# Editing a minibinder against a DUF4326 domain-containing protein

The target is a DUF4326 domain-containing protein from Alteripontixanthobacter maritimus.

Target sequence: MTDKQINTRPVRVQLSRKKGWRLPPNTASVARPHKWGNPFVLEWNERLRRFQVIRGGLVLHQCKDRFEAAHFAVSGFDNEIVGNLPVEELRGKNLACWCRLDQPCHADVLLELANPTPSIKAHGGAL

Starting binder sequence: QKRSEERKMRRKSYLKRSLESLEEVAKELVEELAKKRKEEEEEEEEEDEDEEEKEEKKKKNKEDIKDLERQIKMLIILYARYLQEYKEIARELQ

Modelled complex:
């Protein structure tokens, strides 16, 4: 009864521009400018030597490194954006974005929300 | 219940961190605006041999000032909204 289909959860995929690369089957891009894209963008400001997190032309955070800025951008997506998206449309699909797999990415938020973990009796009783 | 309070606590933490970041950004935007306004005064007094380049710098500086003013205005509006929500959540968690 427990077969391998139960263990196959959708995953993040990194988009590539290499010649010959193609999007895998059952995979949707969530990179900008798709409606799934993260409107919190990262920009390096050379004069300030800071990574800025920007949305709608407004600087919201200034960070010393890109990893911290990416965390803030994903946090903003999670707290301000994703609740307004029809994430159920992404259920069962791998999600692709340009972000390196070892970096924070809004695709992780979308994967989690689109594919909720079945009721785990991990006790449960969590109340 | 308990999960509802945990969500409120996480939202409160996000808002507090965001407020702190917006305060830092606001200070830097105000400093940059002051710098650009001072540059505008100096451009009027500057001995510049290239009048076309001078006029283009003047136009760009004016555009930069307007953009900084817009950013500060929008940041103040966002800050006020976040602060109000933060205070409301803090009250609800008492």
């Amino acid at each position: 009864m427990t077969d391998k289909q139960i263990n196959t959860r959708p995953v993040r995929v990194q988009l590539s521009r290499k010649k010959g690369w193609r999007l895998p089957p059952n995979t949707a891009s969530v990179a900008r400018p798709h409606k799934w894209g993260n409107p919190f963008v990262l920009e390096w400001n050379e004069r300030l030597r800071r990574f800025q997190v920007i949305r709608g032309g407004l600087v919201l955070h200034q960070c010393k490194d890109r990893f911290e800025a990416a965390h803030f951008a994903v946090s903003g997506f999670d707290n301000e954006i994703v609740g307004n998206l029809p994430v159920e449309e992404l259920r069962g699909k791998n999600l692709a974005c340009w972000c390196r797999l070892d970096q924070p990415c809004h695709a992780d938020v979308l994967l989690e929300l689109a594919n909720p973990t079945p009721s785990i009796k991990a006790h449960g009783g969590a109340l | 219940q308990k999960r509802s309070e945990e969500r409120k606590m996480r939202r409160k933490s996000y808002l507090k961190r965001s407020l702190e970041s917006l305060e830092e950004v606001a200070k830097e935007l105000v400093e940059e605006l002051a710098k650009k306004r001072k540059e505008e005064e100096e451009e009027e007094e500057e001995e510049d041999e290239d009048e076309e380049e001078k006029e283009e710098k003047k136009k760009k500086n004016k555009e930069d000032i307007k953009d900084l003013e817009r950013q500060i205005k929008m940041l103040i509006i966002l800050y006020a909204r976040y602060l109000q929500e933060y205070k409301e959540i803090a009250r609800e968690l008492q």

All structures and changes in binding described here are computed predictions, not laboratory measurements.

## Mutant 1: M74F

M74F comes out behind the starting design, our first reference, in the prediction. Met74, on the binder's second helix, only grazes target Leu58, and the aromatic ring gets no more purchase. Elsewhere, binder Ser21 gains a hydrogen bond to the target's Leu60 backbone and binder Leu75 settles against Leu58, while binder Val25 leaves target Gln62. These mixed changes offer no clear cause.

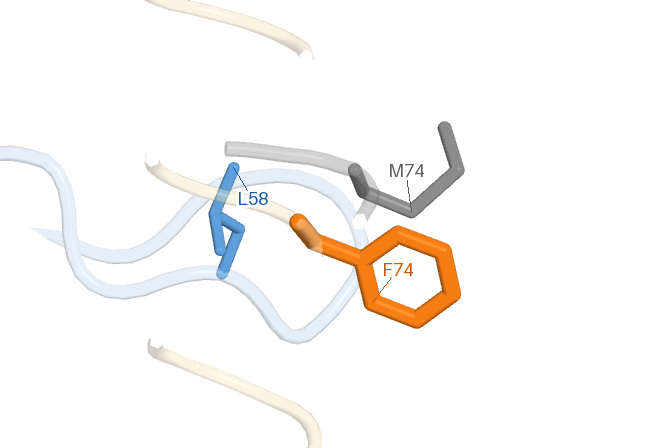
M74F beside target Leu58, with the old side chain in gray, the new one in orange and target residues in blue. Only one of the repeated predictions is pictured each time, with dashes for its possible hydrogen bonds; a bond that most other predictions lack is treated as absent in the text.

## Mutant 2: R70W

R70W is computed to be neutral, so the reference stands. Arg70, also on the second helix, brushes target Gly57, whereas tryptophan lies against both Gly57 and Leu58. Binder Arg17 meanwhile loses its packing on target Phe72, which may offset the added contact.

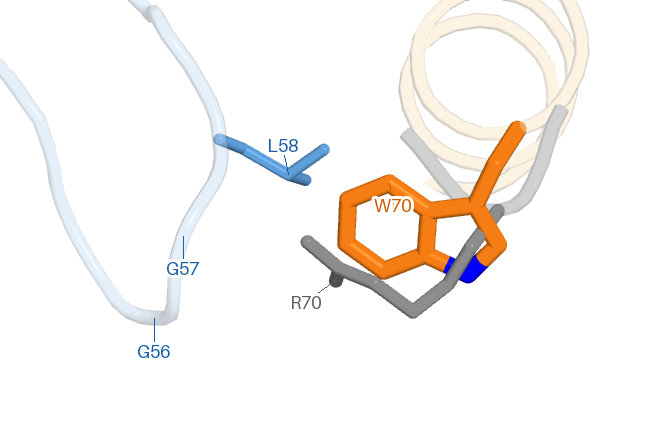
R70W with target Gly56, Gly57 and Leu58.

## Mutant 3: Y14A

Y14A falls far behind in the prediction. Tyr14, on the binder's first helix, rests on target Ser75, Gly76, Asn79 and Glu80 and hydrogen-bonds to Glu80. Glycine leaves room on a helix surface for a flat ring, which a methyl group cannot replace. With alanine the binder cannot be placed reliably, suggesting that the tyrosine is an anchor.

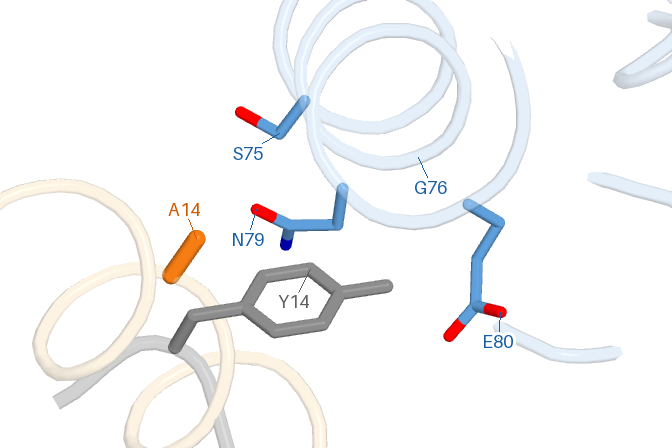
Y14A with target Ser75, Gly76, Asn79 and Glu80.

## Mutant 4: Q71N

Q71N is computed to be unfavorable against the reference. Gln71, on the second helix, skims target Gly57, Leu58 and Val59, and the shorter amide skims only the first two. Binder Arg17 comes off target Phe72. There are gains too: binder Ser21 bonds to the target's Leu60 backbone, and binder Glu32 and Glu39 pick up packing and a salt bridge, respectively, with target Arg47. The contacts leave the decline unexplained.

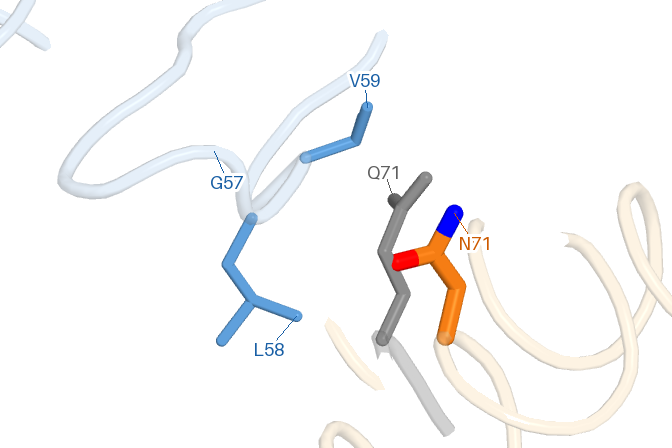
Q71N with target Gly57, Leu58 and Val59.

## Mutant 5: Q71V

The prediction puts Q71V far behind, with no trustworthy arrangement of the complex. Although binder Gln71 makes only light contact with target Gly57 through Val59, the position evidently matters. Valine has no hydrogen-bonding group and branches close to the backbone, either of which could be awkward beside the target strand.

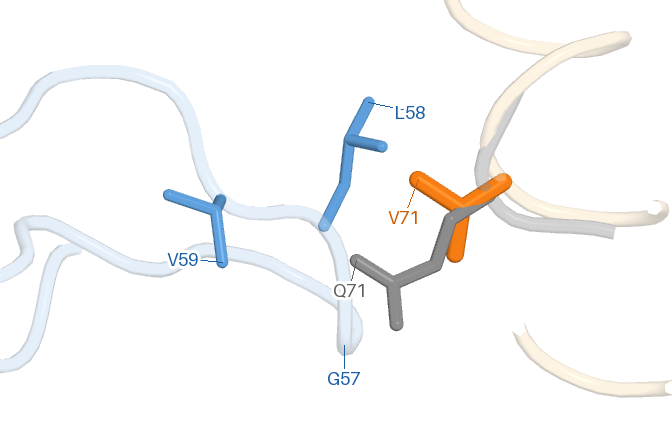
Q71V laid onto the earlier design's pose, with target Gly57, Leu58 and Val59.

## Mutant 6: Y14K

Y14K is computed to be strongly unfavorable. Lysine could in principle pair with target Glu80, the hydrogen-bond partner of binder Tyr14, yet no dependable pose emerges. A flexible, charged chain is probably a poor substitute for a ring lying across the target helix.

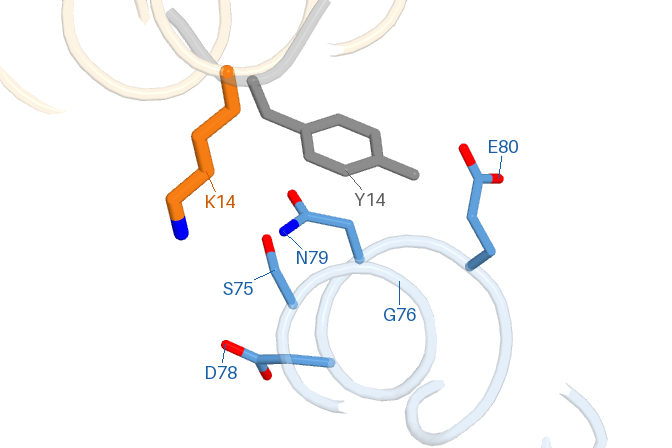
Y14K laid onto the earlier design's pose, with target Ser75, Gly76, Asp78, Asn79 and Glu80.

## Mutant 7: V25S

V25S comes out ahead in the prediction and becomes the reference. Val25, on the first helix, packs against target Val59 and Gln62; serine instead hydrogen-bonds to the Val59 backbone. A small hydroxyl plausibly suits this strand because it can approach the main chain and satisfy an exposed polar group.

Farther along the helix, binder Glu32 packs on target Arg47 and binder Glu39 forms a salt bridge with it. Binder Glu28 trades its hydrogen bond to target Gln62 for packing, and binder Arg17 loses target Phe72.

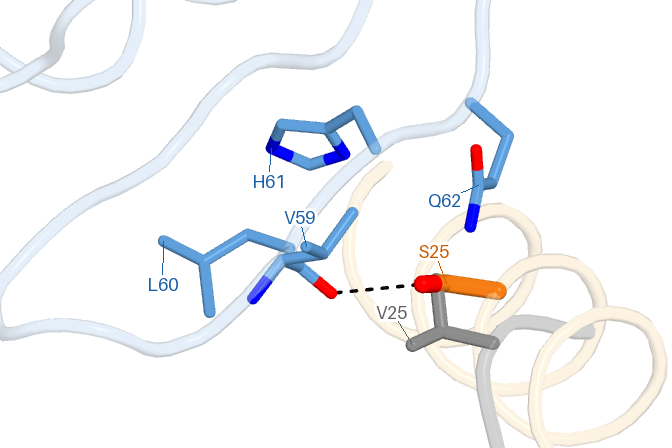
V25S with target Val59, Leu60, His61 and Gln62.

## Mutant 8: Q71N

Q71N, now made alongside Ser25, is computed to be favorable and is carried forward. In the Ser25 reference, binder Gln71 already packs on target Leu58 and hydrogen-bonds to the Val59 backbone. Asparagine keeps both interactions and also packs on Val59.

Binder Ser25 switches its backbone partner from target Val59 to Leu60, binder Leu22 gains packing on target His61, and binder Tyr14 on target Ser75. Binder Arg70 gives up a bond to the target's Gly57 backbone. The same edit was unfavorable with Val25, so its value depends on position 25. Perhaps serine lets the helices sit where the shorter amide fits the strand well.

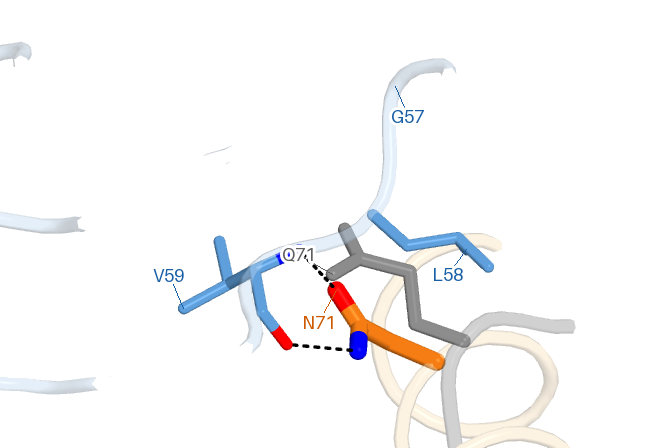
Q71N with target Gly57, Leu58 and Val59.

## Mutant 9: S25H

S25H drops far behind the new reference in the prediction. The edit removes the binder hydroxyl that bonds to the target's Leu60 backbone, and the complex no longer has a convincing pose. Histidine can also form hydrogen bonds, but its ring is likely too large for a site that accepts serine or, less well, valine.

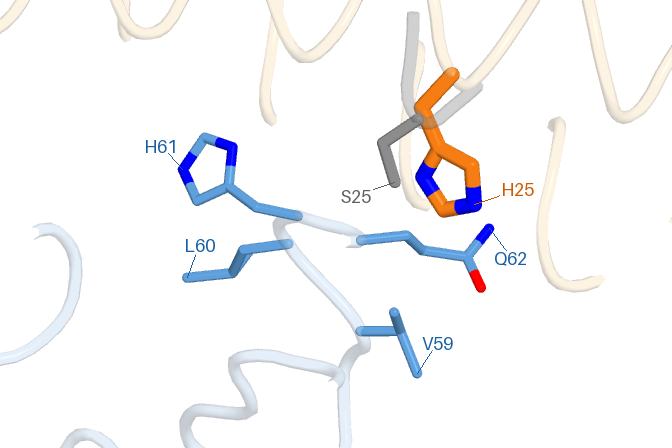
S25H with target Val59, Leu60, His61 and Gln62.

## Mutant 10: K35N

With K35N the prediction is essentially unchanged, and the edit is not kept. Lysine and asparagine at this first-helix position both sit at the fringe of target Arg47. Removing a positive charge might seem helpful there, but the contact is probably too tenuous to matter.

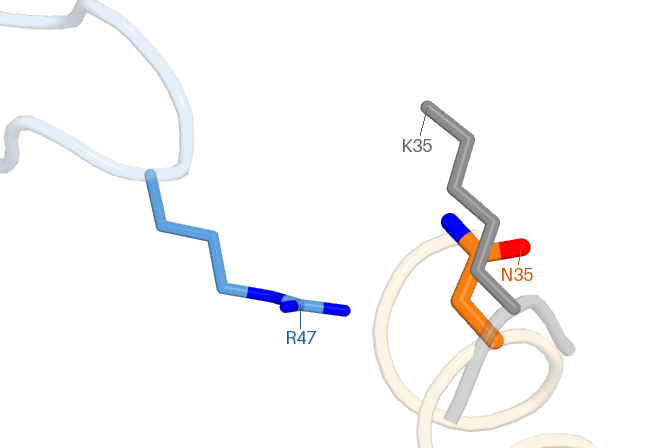
K35N with target Arg47.

## Mutant 11: Y14L

Y14L is computed to be highly unfavorable. Leucine packs on target His71, abandoning the tyrosine's patch from Ser75 to Glu80 and its hydrogen bond. Binder Arg81 replaces Arg11 as the salt-bridge partner of target Glu80, and binder Glu32 loses its packing on target Arg47 and Leu48. Hydrophobic bulk alone appears insufficient at position 14.

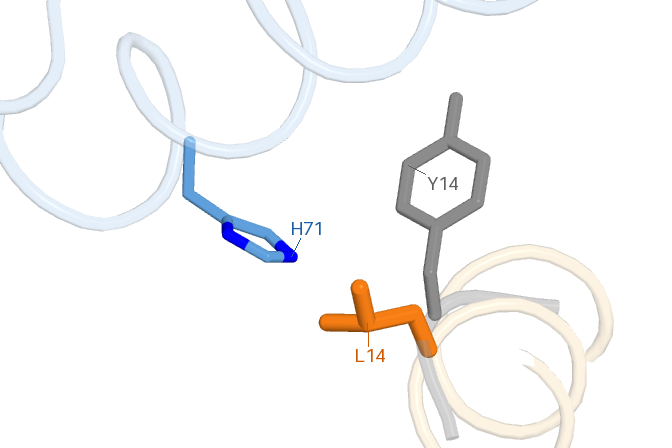
Y14L with target His71, the old binder laid onto the new pose.

## Mutant 12: L78A

L78A lands far behind in the prediction. Leu78, on the second helix, makes only glancing contact with target Leu60. Alanine packs against it, but in a displaced pose. Binder Ser21 loses target His61, and binder Arg11 loses its salt bridge to target Glu80. New contacts, from binder Ser25 to the target's Gln62 backbone and from binder Leu29 and Glu32 to target Arg50, do not compensate. The leucine may act as a spacer or support the binder's own helical packing.

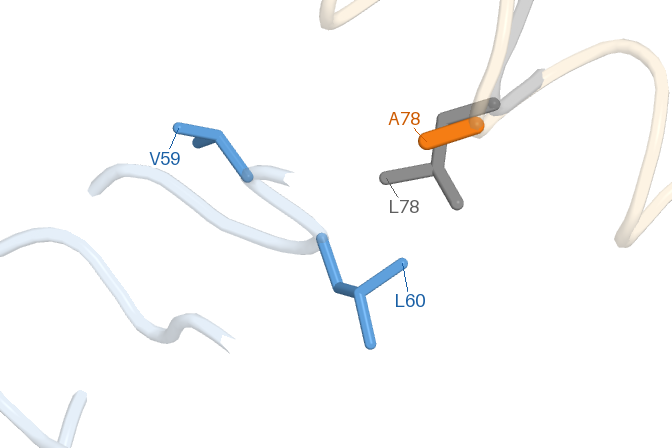
L78A with target Val59 and Leu60, the old binder laid onto the new pose.

## Mutant 13: R17N

R17N comes out level with the reference in the prediction and is set aside. Arg17, on the first helix, hydrogen-bonds to target Ser75, while asparagine merely brushes target Phe72. Neither that bond nor the positive charge seems to contribute much.

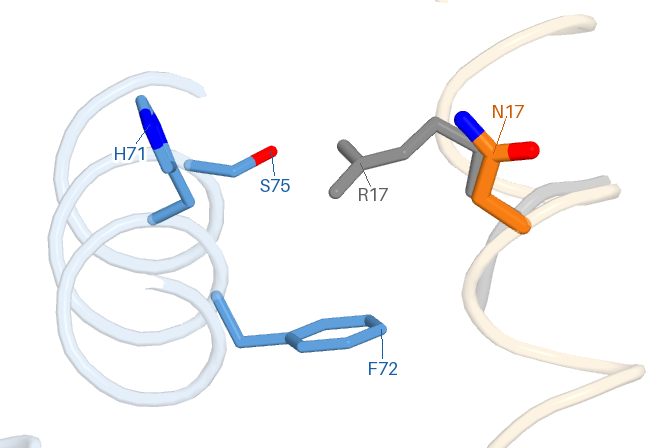
R17N with target His71, Phe72 and Ser75.

## Mutant 14: E32N

E32N is computed to be unfavorable. Glu32, on the first helix, packs on target Arg47 and Leu48 and forms a salt bridge with Arg47. The shorter, neutral asparagine hardly reaches either. Charge and length change together, so both may account for the loss.

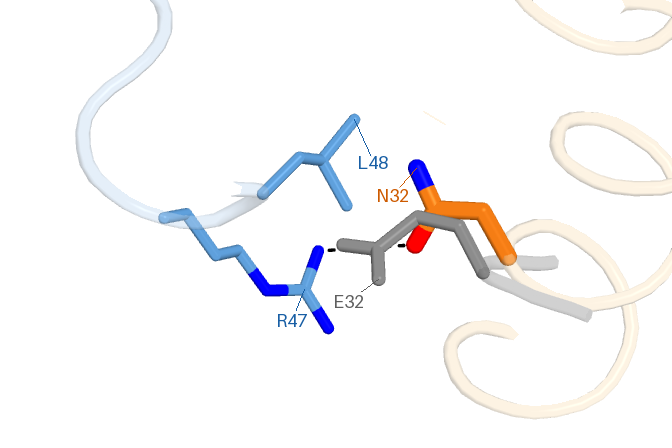
E32N with target Arg47 and Leu48.

## Mutant 15: Y14R

In the prediction, Y14R trails the reference by a wide margin. The binder shifts, and arginine pairs with target Asp78 instead of covering the tyrosine's patch. Binder Arg7 finds target Asp78 and Leu113, and binder Arg10 finds target Glu112. However, binder Arg11 loses its bonds to target Asn79 and Glu80, and binder Glu32 its packing on target Arg47. New salt bridges apparently cannot make up for the seating that tyrosine provides.

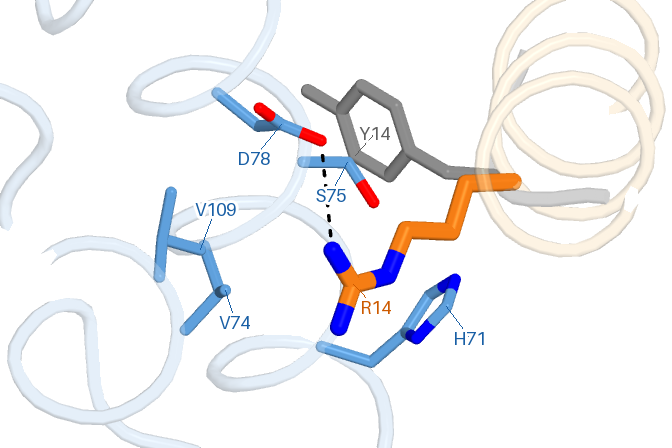
Y14R with target His71, Val74, Ser75, Asp78 and Val109, the old binder laid onto the new pose.

## Mutant 16: L29P

L29P is computed to be very unfavorable. Leu29 lightly touches target Leu48 and Gln62, while proline has no consistent partner. Lacking a backbone NH, proline probably distorts the first helix. The pose moves, and binder Ser21, Leu22 and Ser25 lose their respective contacts with target Phe72, His61 and Leu60. This seems to outweigh new contacts from binder Ser25, Glu28 and Leu75 to target Val59, Arg47 and Leu58.

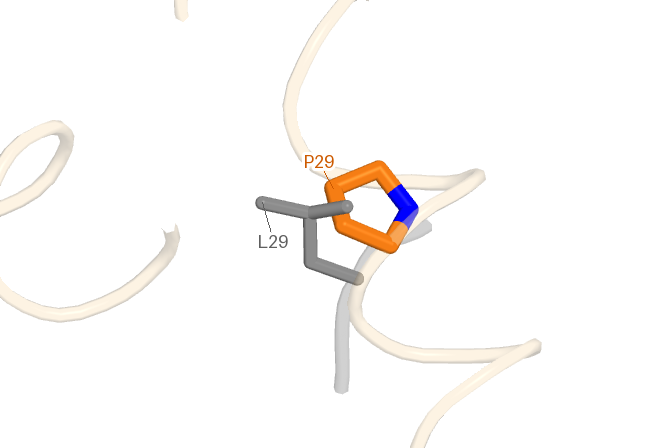
L29P with the old binder laid onto the new pose and no target residue near enough to draw.

## Mutant 17: L75W

L75W finishes far behind in the prediction, and the binder's placement becomes uncertain. Leu75, on the second helix, packs against target Leu60 in a simple aliphatic pairing. The much larger indole presumably cannot fit without pushing the partners out of position.

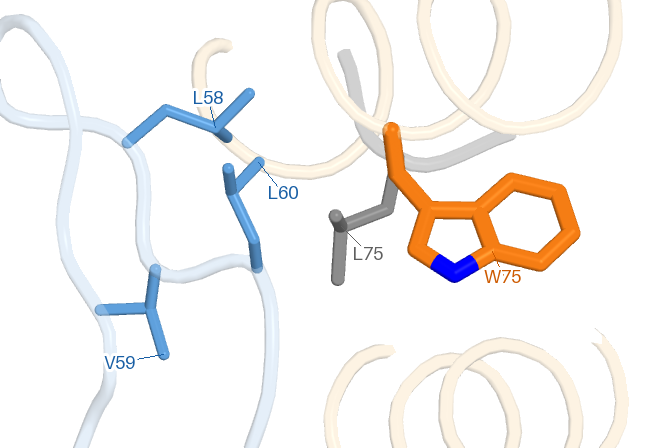
L75W with target Leu58, Val59 and Leu60.

## Mutant 18: R17K

R17K makes no appreciable computed difference, and the reference is retained. Lysine keeps the charge of binder Arg17 but loses the hydrogen bond to target Ser75 and only grazes target Phe72. As with asparagine, that bond looks dispensable.

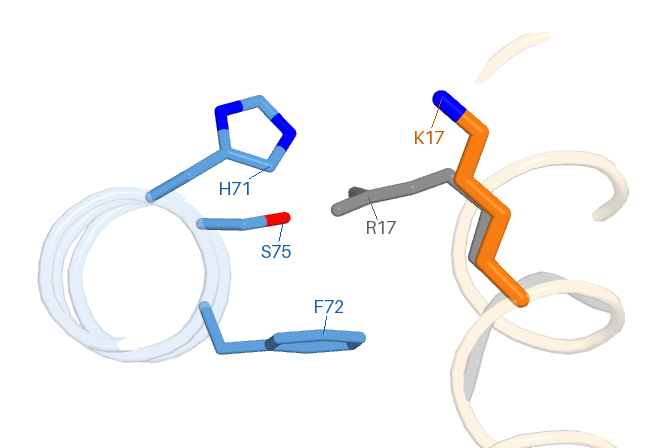
R17K with target His71, Phe72 and Ser75.

## Mutant 19: K36R

The prediction has K36R on a par with the reference, so it is not adopted. Lys36, on the first helix, packs against target Arg47 despite their like charges, and arginine does the same. Any repulsion remains, so the swap says little about whether a neutral or acidic residue would help.

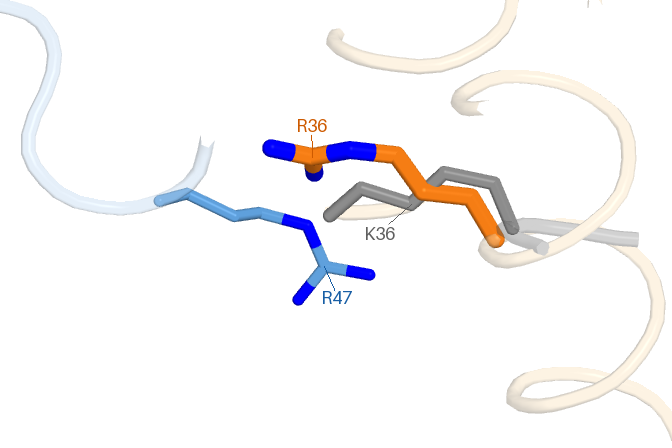
K36R with target Arg47.

## The resulting design

The best design is V25S+Q71N, from mutant 8. It comes out far ahead of the start in the prediction, with a confidently modelled interface.

Final binder sequence: QKRSEERKMRRKSYLKRSLESLEESAKELVEELAKKRKEEEEEEEEEDEDEEEKEEKKKKNKEDIKDLERNIKMLIILYARYLQEYKEIARELQ

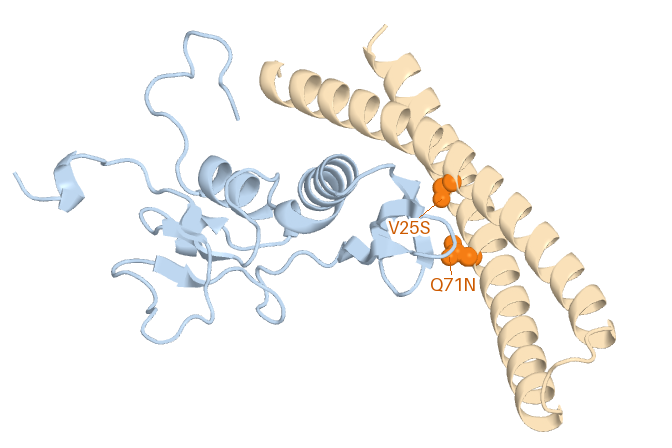
The final complex, with the target in pale blue, the binder in pale orange and side chains that differ from the start as orange spheres.

## What this target wants from a binder

At the target helix bearing Ser75, Gly76, Asn79 and Glu80, the predictions favor tyrosine at binder position 14, with its flat ring and hydrogen-bonding tip. Alanine, leucine, lysine and arginine all fall far behind. Binder Arg11 and Tyr82 also bond to this patch, though neither was edited.

Along the target strand from Leu58 to Gln62, they favor compact polar side chains that reach the backbone: serine at binder position 25 and, with that serine present, asparagine at 71. Around these, binder Ser21 bonds to target His61, binder Leu22 and Leu75 pack on Leu60, and binder Met74 packs on Leu58. At target Arg47, they favor the long acidic side chain of binder Glu32, accompanied by the unedited Glu39.

Binder positions 17, 35, 36 and 70 tolerate the substitutions tried, without a computed gain. The predictions argue against larger rings at 25, 74 and 75, valine at 71, proline at 29 and trimming Leu78 to alanine. Even residues that scarcely touch this target may be needed to hold the others in place.